User: The target is the Ig-like C1-type domain of Tapasin-related protein from Pongo abelii.

Target sequence: PKVRLSLANEALLPTLICNIAGYYPLDVVVTWTREELGGSPAQVSGASFSSLRQSVAGTYSISSSLTAEPGSAGATYTCQVMHISLEEPLG

Starting minibinder: GWLTRAKILLGYSDKDGNYFPIRLVVEEIDRDNPSRRKRAESPMILKFEKGDSPEQRRQKIARQLERLQKEVEKRLQ

Computed backbone of the complex, before any changes:
Amino acid sequence: PKVRLSLANEALLPTLICNIAGYYPLDVVVTWTREELGGSPAQVSGASFSSLRQSVAGTYSISSSLTAEPGSAGATYTCQVMHISLEEPLG
Amino acid sequence: GWLTRAKILLGYSDKDGNYFPIRLVVEEIDRDNPSRRKRAESPMILKFEKGDSPEQRRQKIARQLERLQKEVEKRLQ
């Protein structure tokens, strides 16, 4: 899958948008983590998701959005996308 | 399975306390063969001017991030 990260910055805090496209079949798992300077990555809840879309070529796309939280400098946000159609236990 | 990580490092402006992105990293990892990972990164090099409004700073950040994302995508092809 092709993963793009973008910003929507119409508010005081930026909204992070993770765009996921070009995958088949349907199954992706999207997680967000936040790591503060000097800390460990932690999974962040509260992300929203767009409707699932299908391209003319038959591949799927979806977006996930997360508003960055106020905090100390140096925070890293990660959008992690796992496409599980190739997961070994499942086949 | 495929694992893709898109990471954005947010910075902090001492002047106004606003957050801004300072680094974009994208990794693609084949979980069955992790040594074949692809990684592209680019730091965001932004120059804020003395008279920039918060809106102007946000627009500069958005334009730069979009440009870097397209560049990273080319490198991952």

Reply: All structures and changes in binding described here are predicted, not measured.

User: In the first round, does I8→V + Q69→A reduce the binder's affinity for the target?

Reply: Yes, predicted affinity falls sharply. In the starting binder, I8 on the first strand rests against target L5 and Y77 and pairs with the Y77 backbone. On the helix, binder Q69 hydrogen-bonds to the backbone of target V3 and L5. The variant cannot be placed reliably, so its contacts offer no explanation. The start remains the working design.

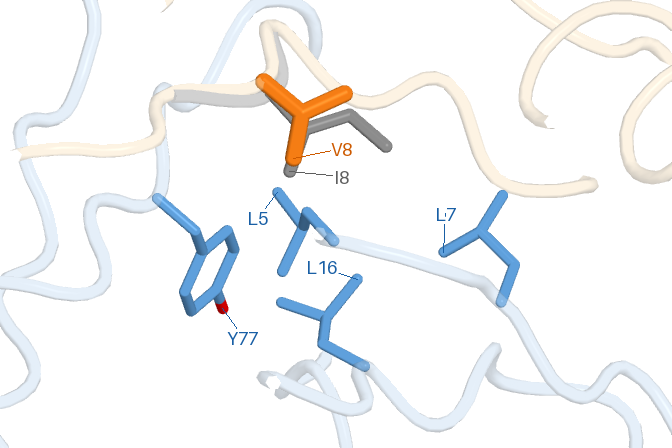
I8→V near target L5, L7, L16 and Y77, with the old side chain gray, the new one orange and target residues blue. Dashes in these pictures mark polar contacts in a single prediction; some don't hold up in repeat predictions, and the text doesn't count them.

User: Would R31→F strengthen the binder's grip?

Reply: No, the predicted grip probably weakens, so arginine stays. Binder R31 lies in a loop against target M82. Phenylalanine keeps that contact and adds target L86, but binder W2 loses its backbone hydrogen bond to target H83. Looser strand pairing may outweigh the extra hydrophobic contact.

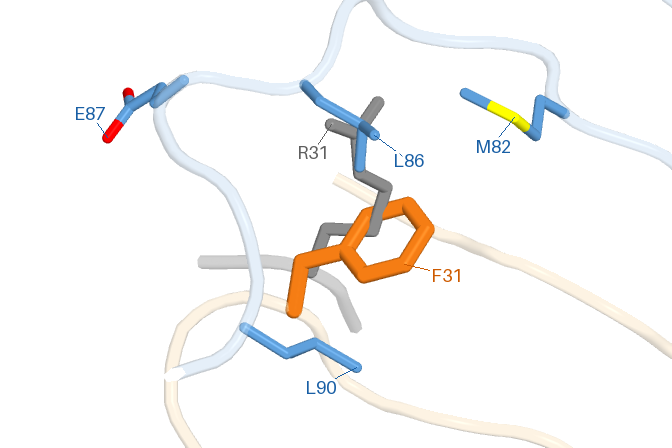
R31→F with target M82, L86, E87 and L90.

User: Is binding enhanced by G1→Y + Y19→N?

Reply: No, predicted binding is greatly diminished, and neither is kept. Binder G1 only grazes target H83, while binder Y19 hydrogen-bonds to the backbone of target G71 and S72. Asparagine may be too short to reach that loop, but no dependable complex emerges, and either substitution could be responsible.

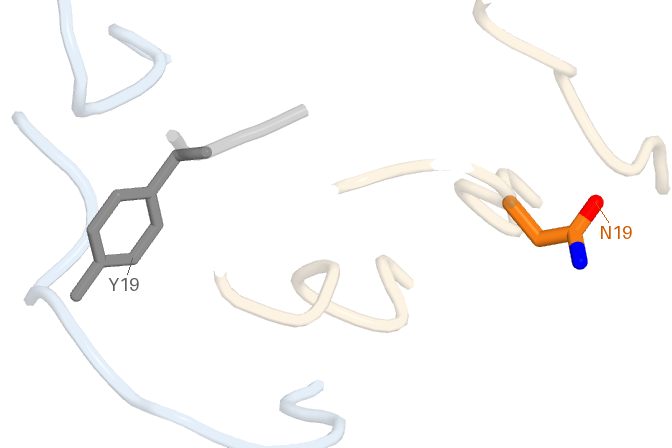
Y19→N, with the old binder laid onto the new pose.

User: Does I8→Y + Y12→L reduce affinity?

Reply: Yes, computed affinity drops, and the pair is set aside. The binder docks differently. Its Y8 merely brushes target L7, giving up the contacts with target L5 and Y77, and its residue 12 moves from target A73 to P14 and A68. A bulky ring at position 8 may fit the original arrangement poorly.

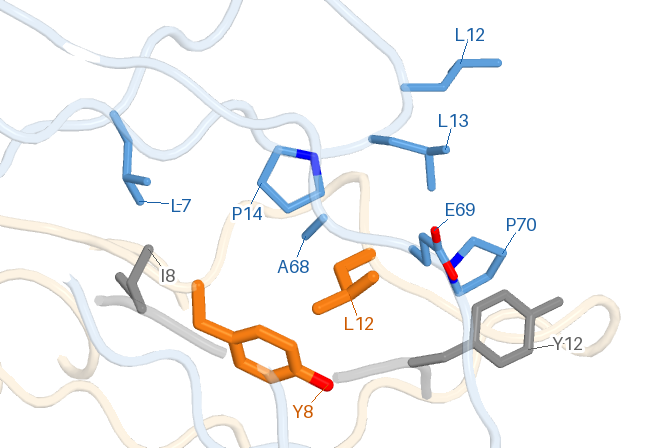
I8→Y + Y12→L near target L7, P14 and A68, with the old binder laid onto the new pose.

User: Would W2→I + D32→I tighten the grip?

Reply: No, the modelled grip is far weaker, so the working design stands. Binder W2 pairs with the backbone of target H83, and binder D32 sits near the similarly charged target E88. Removing that repulsion might seem helpful, but the variant has no trustworthy bound structure to show what goes amiss.

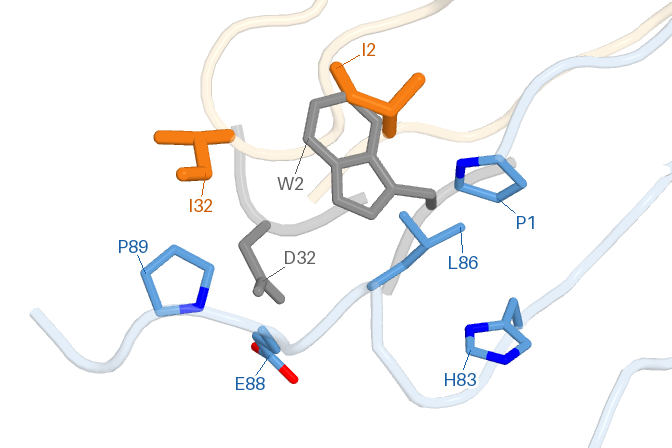
W2→I + D32→I with target P1, H83, L86, E88 and P89.

User: Is binding enhanced by L3→I + A6→S?

Reply: No, it is predicted to diminish, and both are dropped. Binder position 3 still touches target Q80 and M82, and position 6 still meets target L5 and pairs with C79. Small contacts shift elsewhere. A polar hydroxyl beside a leucine could be unfavorable, though serine's effect is not isolated.

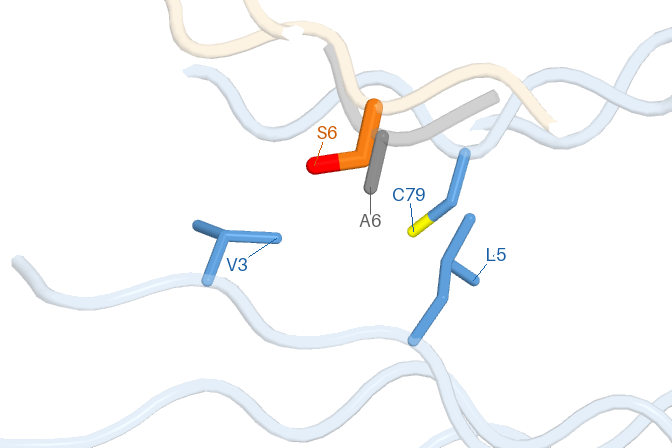
A6→S with target V3, L5 and C79.

User: Does I8→V + Y12→P reduce affinity?

Reply: No, it raises predicted affinity greatly, and this becomes the working design. Binder V8 keeps target L5 and the backbone bond to Y77, while trading packing against Y77 for L16. Binder P12 touches target G74 as well as A73, and the helix gains contacts with target L7 and P14. Proline may stiffen the loop after the strand. Since V8 also appears in the poor first-round variant, its value seems to depend on context.

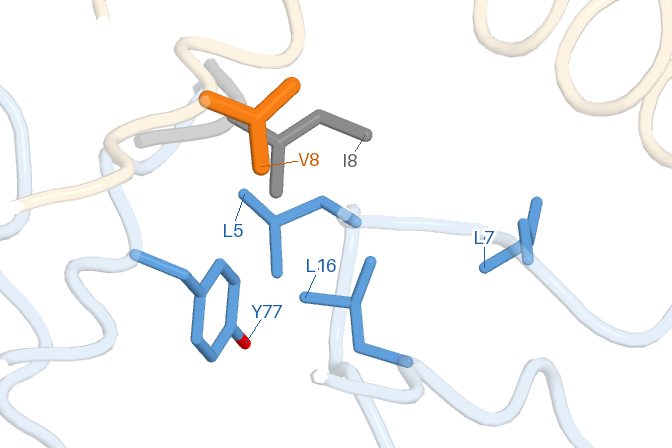
I8→V with target L5, L7, L16 and Y77.

User: Would T4→I strengthen the grip?

Reply: No, predicted binding stays roughly where it was, and threonine is retained. Either residue lies against target V3 and pairs with the backbone of target V81. Both are beta-branched and suit a strand, which may explain the tolerance.

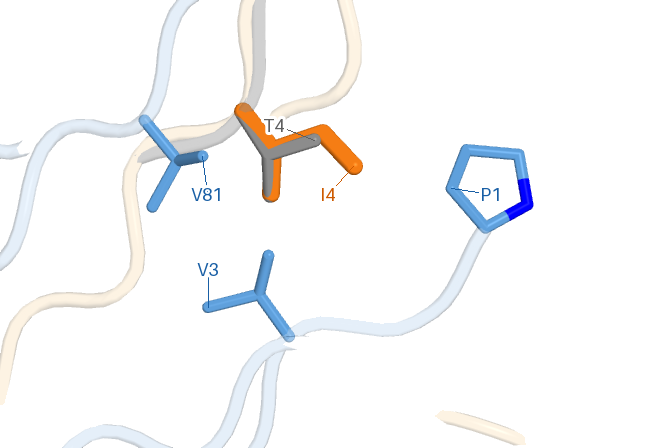
T4→I with target P1, V3 and V81.

User: Is binding enhanced by T4→V + K7→R?

Reply: No, computed binding is much diminished, so neither carries forward. Binder V4 keeps threonine's contacts. Binder K7 lies across target T76 and T78, while arginine keeps T76 and hydrogen-bonds to T78. Elsewhere, binder E55 approaches the similarly charged target E10, and binder P12 loses target G74. These modest shifts do not readily explain so large a loss.

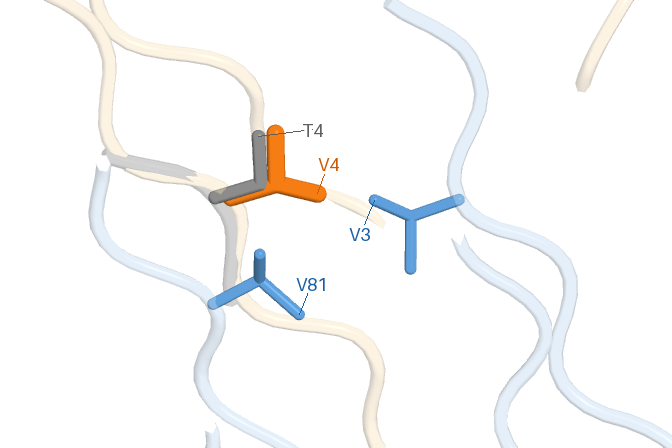
T4→V with target V3 and V81.

User: Does V8→W + E28→G reduce affinity?

Reply: Yes, predicted affinity falls steeply, and the working design is unchanged. Tryptophan reaches beyond target L5 and L16 to core residues including C18, W32 and C79, and the binder shifts. More contact here may mean crowding. Binder E28 hardly touches the target, but glycine could destabilize the binder's second strand, so both substitutions are suspect.

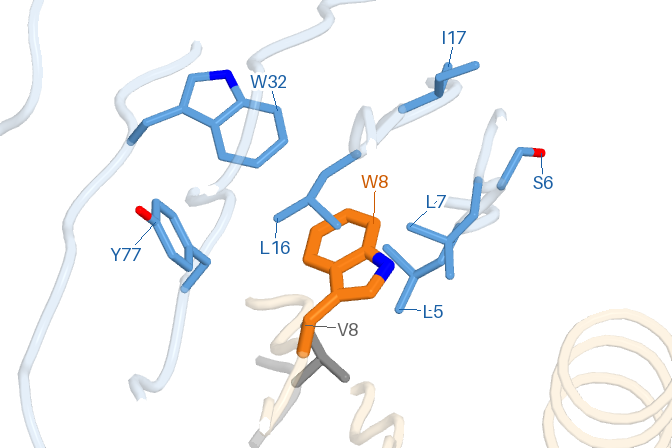
V8→W with target L5, L7, L16, W32 and Y77.

User: Would G1→Y + L3→M strengthen the grip?

Reply: No, the expected grip weakens, and both are left out. Binder Y1 only skims target H83, S85 and E87, where glycine has no steady contact. Binder M3 meets target Q80 and M82 just as leucine does. Farther away, binder P12 loses target A73, but the cause of the decline is unclear.

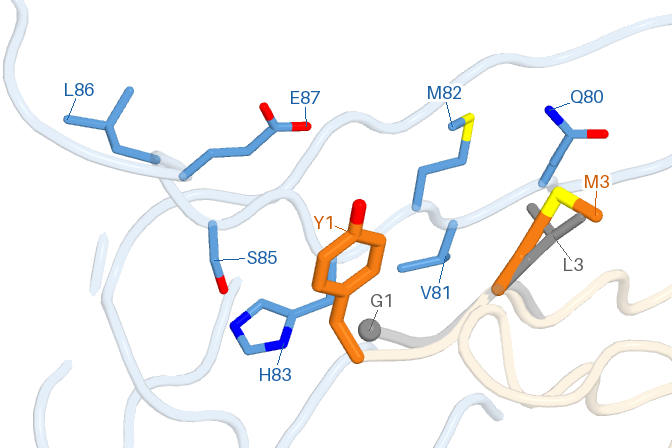
G1→Y + L3→M with target Q80, M82, H83, S85 and E87.

User: Is binding enhanced by Q69→A + K70→D?

Reply: Yes, predicted binding is slightly enhanced, and both join the working design. Alanine gives up glutamine's hydrogen bonds to the target backbone but still touches target R4. Replacing binder K70 with aspartate turns a positive charge near R4 into a salt bridge, and binder E66 gains a backbone hydrogen bond with R4. Better charge matching may offset the lost bonds.

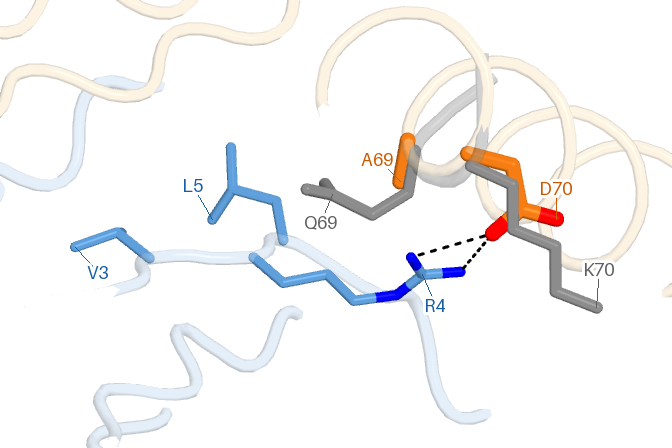
Q69→A + K70→D with target V3, R4 and L5.

User: Does K7→F + E66→F reduce affinity?

Reply: Yes, modelled affinity drops heavily, and neither is adopted. Binder K7 rests on target T76 and T78, and binder E66 forms a salt bridge with target R4. Phenylalanine cannot make that bridge, a plausible cost, but the variant's placement is too uncertain to confirm it.

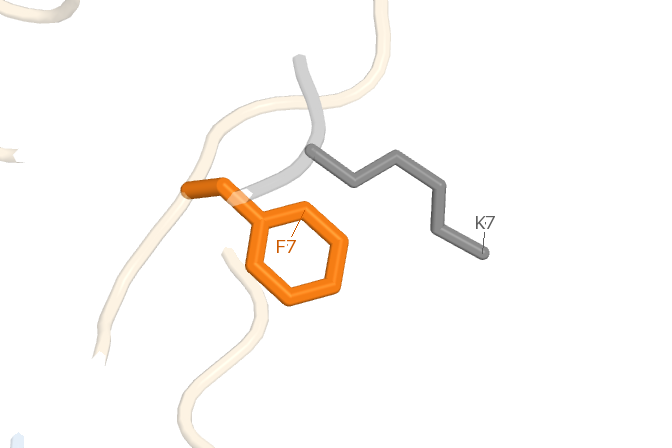
K7→F, with the old binder laid onto the new pose.

User: Would A6→P + R31→L strengthen the grip?

Reply: No, the predicted grip is far weaker, so the pair is discarded. Binder L31 touches target M82, as arginine does. Binder P6 keeps target L5 and a backbone bond with C79, but its neighbors suffer: binder R5 loses its hydrogen bond to target Q80, and binder K7 leaves target T76. Proline lacks an amide hydrogen and may distort the paired strand.

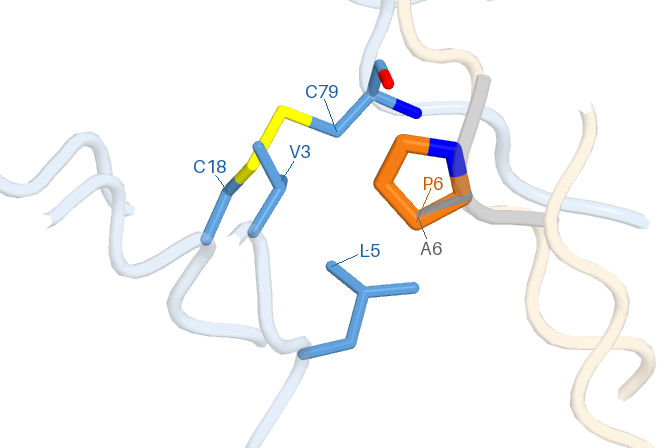
A6→P with target V3, L5, C18 and C79.

User: Is binding enhanced by K7→A?

Reply: No, computed binding is essentially unaltered, and lysine stays. Alanine keeps the contact with target T78 and loses T76, suggesting that lysine's length and charge contribute little here.

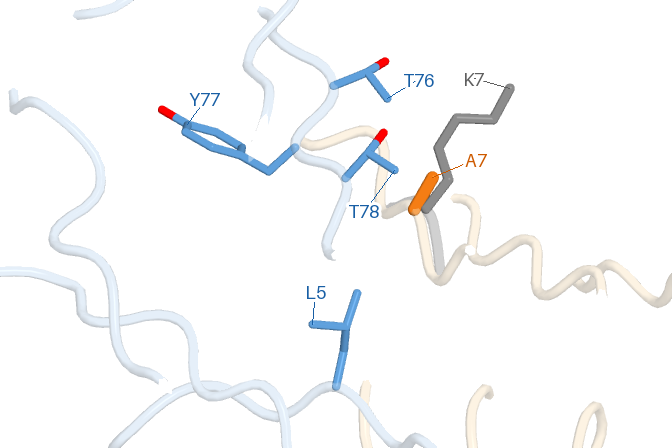
K7→A with target L5, T76, Y77 and T78.

User: Does R31→L alone reduce affinity?

Reply: No, it raises predicted affinity slightly and enters the working design. Where arginine leans on target M82, leucine only brushes M82, H83 and I84, while binder W2 gains contact with target V28. The benefit may therefore be indirect. This also points to A6→P as the damaging half of the earlier pair.

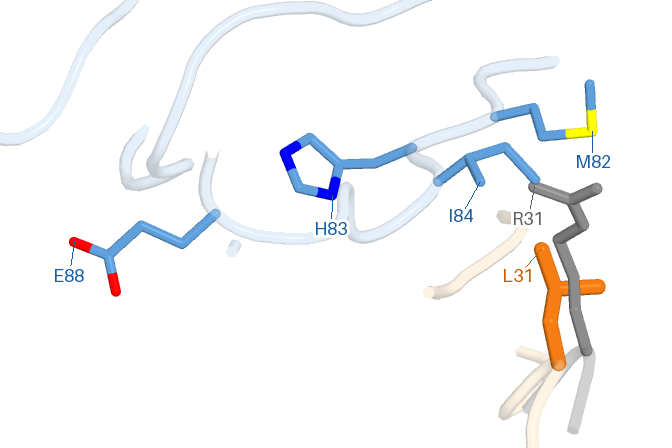
R31→L with target M82, H83, I84 and E88.

User: Which design ranks highest, and what does this target want from a binder?

Reply: The best carries I8→V + Y12→P + R31→L + Q69→A + K70→D and is predicted to bind far better than the start.

Its sequence: GWLTRAKVLLGPSDKDGNYFPIRLVVEEIDLDNPSRRKRAESPMILKFEKGDSPEQRRQKIARQLERLADEVEKRLQ

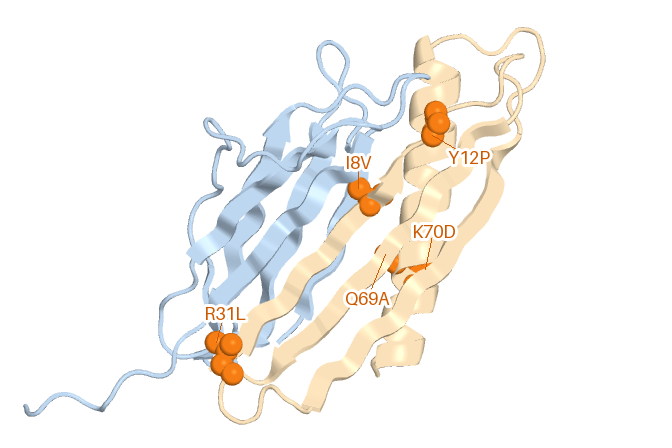
The final complex, with the target pale blue, the binder pale orange and side chains that differ from the start as orange spheres.

The predictions favor a binder strand that extends the target's sheet, with binder positions 2, 4, 6, 8 and 10 pairing with the backbone of target H83, V81, C79, Y77 and A75. The best design has tryptophan at 2 against target P1 and V28, alanine at 6 beside target L5, and a compact valine at 8 against target L5 and L16. Position 4 accepts threonine or isoleucine, and position 7 lysine or alanine.

In the binder's loops, they favor proline at 12 against target A73 and G74, in combination with V8, and mildly prefer leucine at 31. On the helix, nonpolar I61 and A62 cover target L7, while acidic E66, D70 and E73 surround target R4, with E73 also reaching target K2.

They argue against proline within the pairing strand. With less certainty, because these substitutions come in pairs, they also disfavor large aromatics at 8, serine at 6, tyrosine at 1, and replacing binder W2, L3, Y19 or E66. Added contacts appear to help little when they disturb the strand pairing or shift the binder.